Charged side chains are comfortable in water, so a binder that covers them has to repay the lost hydration with well-placed partners and close packing. That was the problem posed by this site on the HTH-type transcriptional repressor ComR, a helical surface where acidic and basic residues lie side by side.

Target sequence: MAERGRPRNFDRAQALQKAMEVFWSKGYEAASLAELTEAMGINSPSLYGAFGSKEELFKEAVELYRDTAGGASRRALQDAATAREGIQAMLMAAADRFTSPGTPPGCMIVLGAPSGSVNHASVGGFLCDSRREMQARIQARLSAGVASGELPATTDTKSLAAFYTTVLHGMSIQARDGANRKTLQSVARQAMCAWDALTGSGPPSGVPPGPARS

Starting 67-residue minibinder: QFPYIEAILKADDEDLAYTLLALAYELKDKKISRAFKKAFKKYKGKKITKKDKEKIRKLMEKGAKAQ

Predicted complex (target, then binder):
Amino acid sequence: MAERGRPRNFDRAQALQKAMEVFWSKGYEAASLAELTEAMGINSPSLYGAFGSKEELFKEAVELYRDTAGGASRRALQDAATAREGIQAMLMAAADRFTSPGTPPGCMIVLGAPSGSVNHASVGGFLCDSRREMQARIQARLSAGVASGELPATTDTKSLAAFYTTVLHGMSIQARDGANRKTLQSVARQAMCAWDALTGSGPPSGVPPGPARS
Amino acid sequence: QFPYIEAILKADDEDLAYTLLALAYELKDKKISRAFKKAFKKYKGKKITKKDKEKIRKLMEKGAKAQ
Repeated sequence: MAERGRPRNFDRAQALQKAMEVFWSKGYEAASLAELTEAMGINSPSLYGAFGSKEELFKEAVELYRDTAGGASRRALQDAATAREGIQAMLMAAADRFTSPGTPPGCMIVLGAPSGSVNHASVGGFLCDSRREMQARIQARLSAGVASGELPATTDTKSLAAFYTTVLHGMSIQARDGANRKTLQSVARQAMCAWDALTGSGPPSGVPPGPARS
Repeated sequence: QFPYIEAILKADDEDLAYTLLALAYELKDKKISRAFKKAFKKYKGKKITKKDKEKIRKLMEKGAKAQ
């Protein structure tokens, strides 16, 4: 055909959305090309022509997931007025997102790859990069809290980010294993109980000595 | 939001690289976002020199102005 755009054959954005839903439900390995082409409403030559490979299609699908269904926790973290509120809102949004009716439980990025080494598989490495990006985002939000004076200058933002990232990813696994929204909300609240102790920014556990105040 | 550029630049090299990727996803300007993603790919798994950190500083300043 002389015209090279997406002609009468298919809508690339819609096809990508359908591919994302298959990958989110089944993971990379279990999503067959036959299932993908059927869901996308295109044939294999069109899939390869538009996306290059199953691997490249998956990477585009993950980025779409990140910007759509998977974006709620990221936006909640970013939009909050403080780092404390951001972490709490992120975890509560995850509790809702990971247990939302009509969608697969948990996070496509956490749950979507086979158990291969990140050193072996391009897909595994890409998902590892995506998970580490989320931890860096959490660390950046905490660093902003230090810069604003919300958190002490001595705050170990790297370790704190790793802790809350661990909670976030564990909530995804809990959802895959059947935990409901109420259970995940409880996990989020318990993780926030540690905030003051971990940051040193809450009420002192030993209230400043009364004589010093008096 | 980039009020903490100096703190980001003091992070371990690998943390700095992944911070660039996170910042790329926050940028609405697609050209600048692509530049951050390219920087991530360039520095991931590599030592980041003082000269590289100065380039990264300028990139982050450009991203801050594009907000």

All structures here were computed, and every effect on binding is a prediction rather than a measurement.

In the starting model, the binder's second helix supplied most of the interface. Its Glu14, Asp15 and Glu26 paired with basic target residues, while Tyr18, Leu21, Ala22 and Tyr25 lay around the target's Asp129, Glu133 and Arg137. Each mutant was made from, and compared with, the current lead, initially this design.

Tyr18→Arg/Ala22→Asn/Glu26→Trp was strongly disfavored by the calculation. Binder Tyr18 had hydrogen-bonded to target Asp129, Ala22 had rested against target Glu133 and Arg137, and Glu26 had formed salt bridges with target Arg74 and Arg137. The mutant could not be placed reliably, and no single mutation could be blamed.

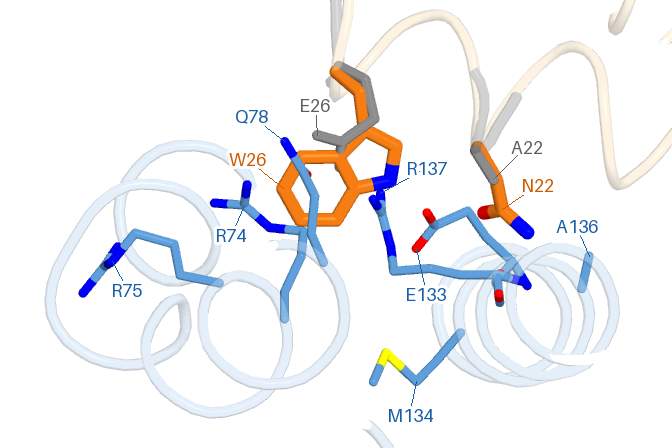
Glu26→Trp and Ala22→Asn overlaid on the earlier pose near target Arg74, Glu133 and Arg137, with old side chains gray, new ones orange and target residues blue. In every panel, a dashed line is a polar contact in that particular model; the discussion ignores those that don't recur across predictions.

Tyr18→Arg/Leu21→Phe/Ala22→Ser was predicted to weaken binding greatly, and no dependable complex emerged. Binder Leu21 and Ala22 had both touched target Glu133, while Tyr18 had leaned on target Arg132. An arginine at binder position 18 might repel Arg132, though its effect was not isolated.

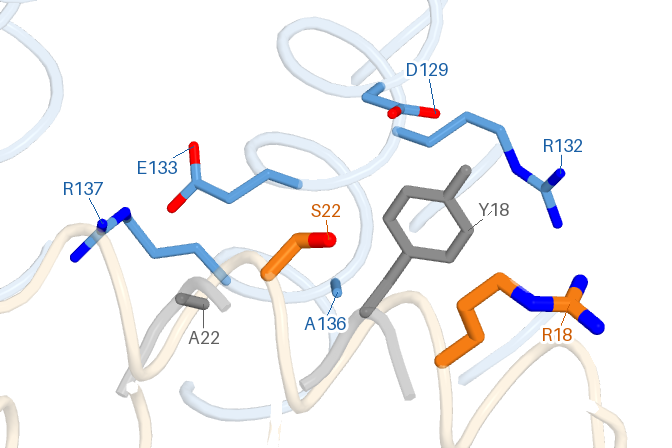
Tyr18→Arg and Ala22→Ser overlaid on the earlier pose near target Asp129, Arg132 and Glu133.

Glu26→Asp improved predicted binding and became the current lead. The shorter acid on helix 2 kept the salt bridges to target Arg74 and Arg137 and added a hydrogen bond to target Gln78. Removing a methylene plausibly positioned the same charge better, with less flexibility to lose on binding.

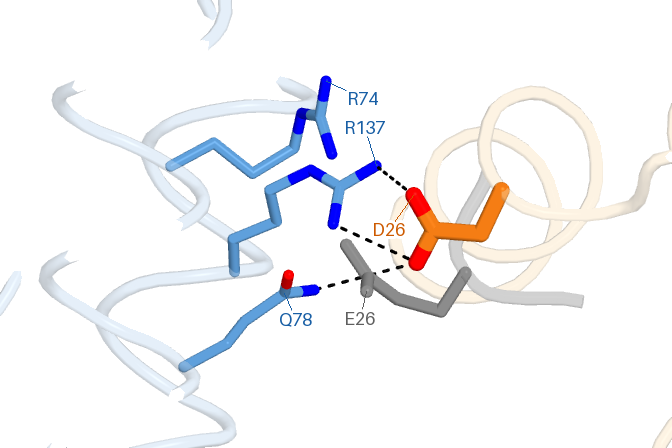
Glu26→Asp with target Arg74, Gln78 and Arg137.

With Ala11→Phe, predicted binding was sharply reduced. This alanine, in the binder loop before helix 2, had made no lasting target contact, and the mutant's placement was uncertain. The contacts did not explain the loss.

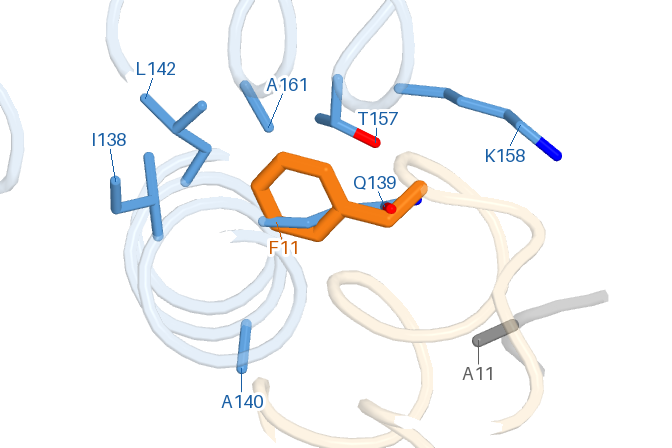
Ala11→Phe overlaid on the earlier pose near target Gln139, Leu142 and Lys158.

The calculation heavily disfavored Tyr18→Ser/Tyr25→His/Phe40→Asn. In the current lead, Tyr18 covered target Asp129, Arg132 and Glu133, Tyr25 lay against target Glu63, Arg66 and Glu133, and Phe40 on helix 3 met target Asp129. No trustworthy arrangement remained, perhaps because the smaller, polar replacements could not supply the same broad packing surfaces.

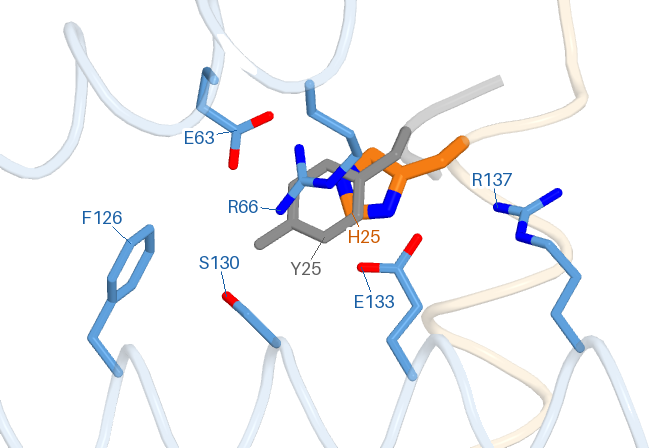
Tyr25→His with target Glu63, Arg66 and Glu133.

Phe40→Asn alone reduced predicted binding. The asparagine did not maintain the ring's contact with target Asp129, suggesting that bulk was useful there. The loss was milder than in the triple mutant, so one or both tyrosine replacements had probably added damage.

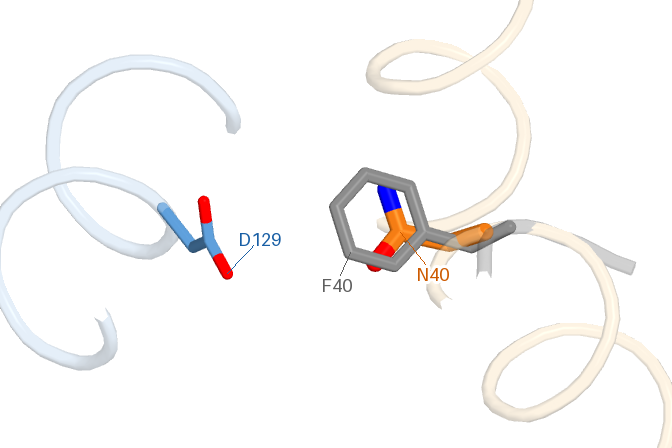
Phe40→Asn with target Asp129.

Tyr18→Arg/Asp26→His/Lys44→Ile was predicted to weaken binding severely. It removed the phenol and the loop lysine that had engaged target Asp129, along with the acid facing target Arg74 and Arg137. Lost polar pairing was a reasonable explanation, but the modeled complex was too uncertain to show new contacts.

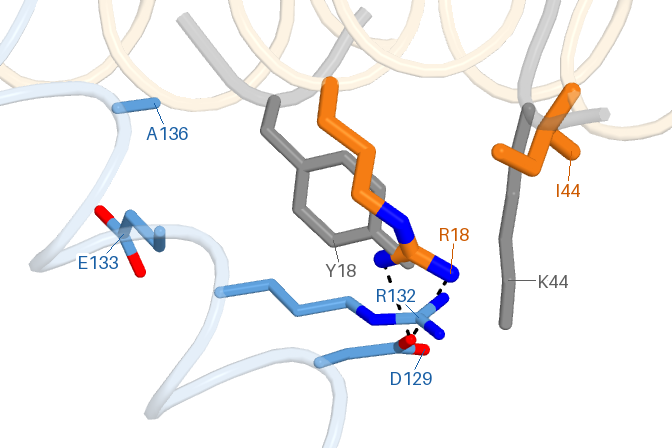
Tyr18→Arg and Lys44→Ile with target Asp129, Arg132 and Glu133.

Ala22→Gly/Asp26→Tyr/Lys44→Met was also strongly disfavored by the calculation, with no reliable binding geometry. Neutral residues could not reproduce the salt bridges from binder Asp26 to the target arginines or from Lys44 to target Asp129. Glycine may also have loosened helix 2.

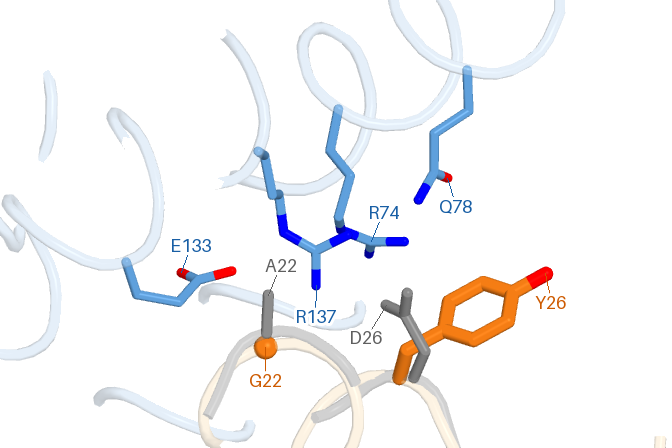
Asp26→Tyr and Ala22→Gly overlaid on the earlier pose near target Arg74, Glu133 and Arg137.

For Phe40→Tyr, predicted binding was reduced. A hydrogen bond to target Asp129 replaced the ring's packing there. Elsewhere, binder Leu21 lost contact with Asp129, and binder Lys37 lost its salt bridge to target Glu63. Accommodating the hydroxyl may have shifted the interface at a cost greater than the new bond repaid.

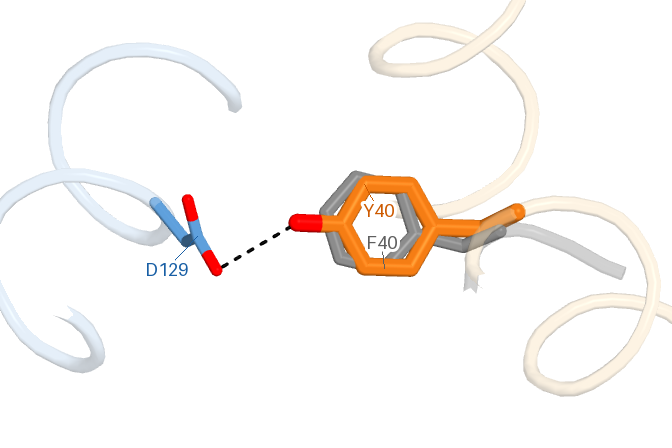
Phe40→Tyr with target Asp129.

Ala22→Arg/Tyr25→Glu/Phe40→Lys greatly reduced predicted binding and left the binder's position unresolved. The original residues had all been packing against the target, around Asp129, Glu133, Arg137 and Arg66. Their charged replacements would likely be costly to bury, and binder Glu25 risked repulsion from target Glu63 and Glu133.

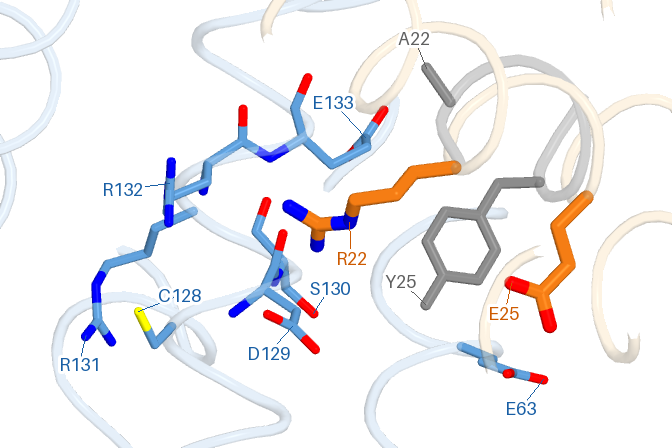
Ala22→Arg and Tyr25→Glu overlaid on the earlier pose near target Glu63, Asp129 and Glu133.

Tyr4→Leu/Ala11→Phe/Asp13→Pro was predicted to strengthen binding greatly and became the current lead, retaining Asp26. None of these binder positions had held a steady target contact in the preceding lead. Now the loop residue Leu4 rested on target Ala144, and Phe11 lay against target Gln139 and Ser143, extending the packing onto an uncharged patch. Pro13 made no lasting contact, but may have steadied the start of helix 2, where proline is well tolerated. Since Ala11→Phe alone had been strongly disfavored, its effect apparently depended on the accompanying mutations, and the gain belonged to the combination.

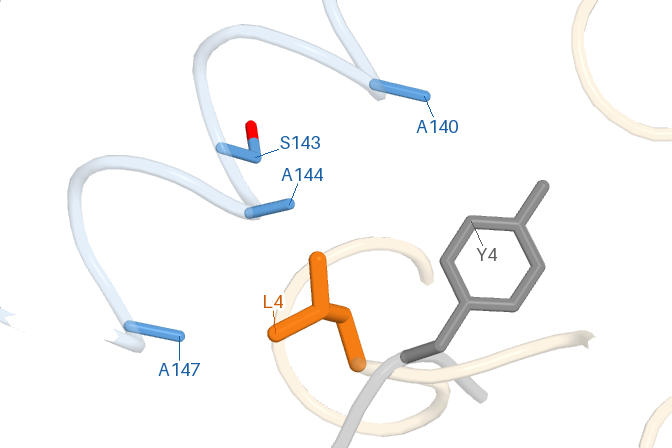
Tyr4→Leu with target Ala140, Ser143, Ala144 and Ala147.

Leu4→His/Phe11→Glu/Asp15→Asn was disfavored by the calculation. Binder positions 4 and 11 let go of the uncharged patch. Asn15 touched target Ala136, giving up Asp15's packing against target Gln139 and salt bridge to target Lys158, and binder Glu14 lost its pairing with target Arg132. Both lost packing and lost charge pairing could have contributed.

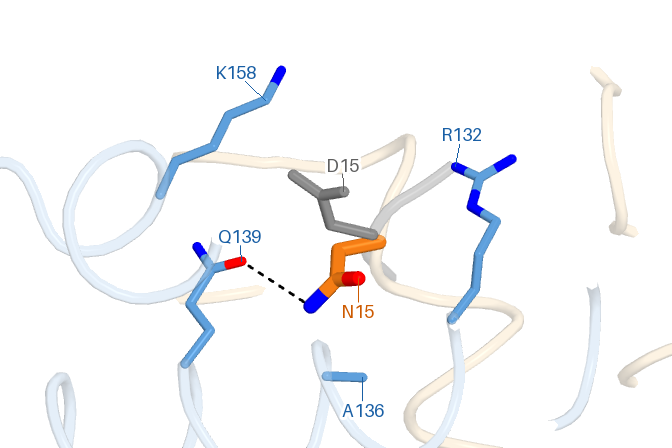
Asp15→Asn with target Arg132, Ala136, Gln139 and Lys158.

Ala22→Arg caused a large drop in predicted binding. The arginine still touched target Glu133 and Arg137, but the backbone hydrogen bond to Arg137 disappeared, as did binder Tyr18's contact with Glu133. A long, positive side chain probably prevented the close approach that alanine allowed.

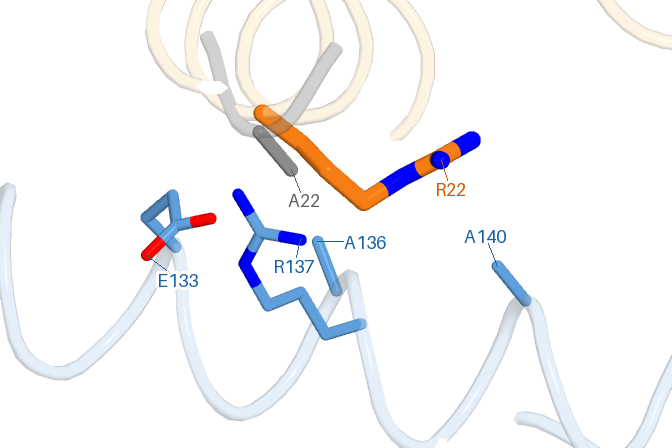
Ala22→Arg with target Glu133, Ala136 and Arg137.

Asp15→Tyr was predicted to weaken binding substantially. On helix 2, the tyrosine hydrogen-bonded to target Gln135 and lay against Gln135, Gln139 and Lys158, but forfeited the salt bridge to Lys158. Binder Leu21 also lost contact with target Glu133, although Asp26 regained a salt bridge to target Arg74 that the current lead lacked. The added contacts apparently could not make up for those lost.

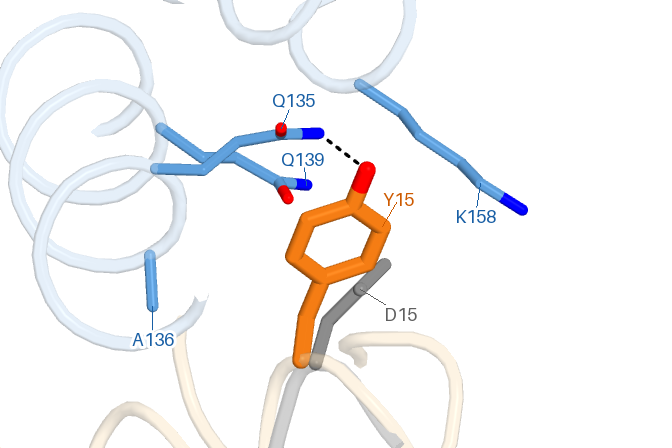
Asp15→Tyr with target Gln135, Gln139 and Lys158.

The calculation strongly disfavored Ala22→Asp. The aspartate kept alanine's packing partners and formed a salt bridge with target Arg137 in place of the backbone hydrogen bond, but it also brought negative charge close to target Glu133. Together with the arginine mutant, this suggested that a tight spot between opposite charges suited a small, neutral residue better than either charge.

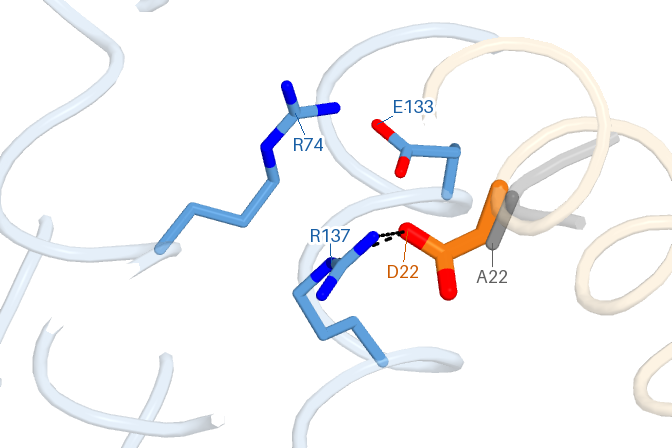
Ala22→Asp with target Arg74, Glu133 and Arg137.

The best design overall carried Tyr4→Leu/Ala11→Phe/Asp13→Pro/Glu26→Asp. Its predicted binding was greatly improved over the start, and its interface was modeled with confidence.

Final sequence: QFPLIEAILKFDPEDLAYTLLALAYDLKDKKISRAFKKAFKKYKGKKITKKDKEKIRKLMEKGAKAQ

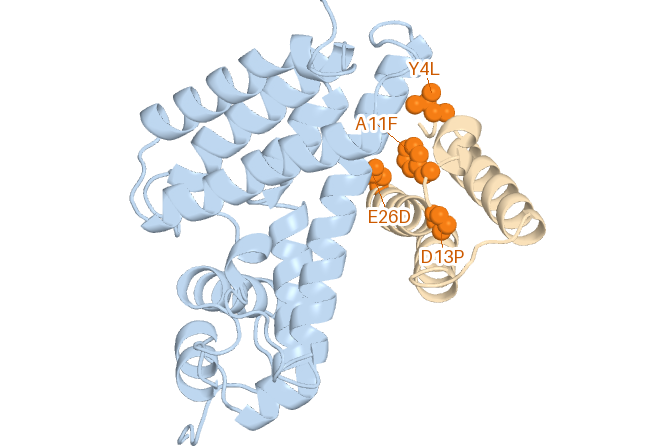
The whole final complex, with the target pale blue, the binder pale orange and side chains that differ from the start as orange spheres.

For this target, the predictions favored a binder helix with acids facing the basic residues: Glu14 toward target Arg132, Asp15 and the neighboring loop's Asp12 toward target Lys158, and the short Asp26 toward target Arg137. Between them, the preferred design packed Tyr18, Leu21 and Tyr25 around target Glu133 and kept position 22 as a small, neutral alanine. Target Asp129 was met by binder Tyr18, Lys44 and Phe40, with phenylalanine preferred over asparagine or tyrosine at position 40. Binder positions 18, 21, 25 and 44 changed only in combinations, and 12 and 14 never changed, so their individual requirements were less certain.

The predictions also favored hydrophobic Leu4 and Phe11 against target Gln139, Ser143 and Ala144, when introduced together with Pro13. They argued against adding Phe11 alone, placing either charge at binder position 22, stripping the aromatic packing, or trading an existing salt bridge or snug contact for a new hydrogen bond.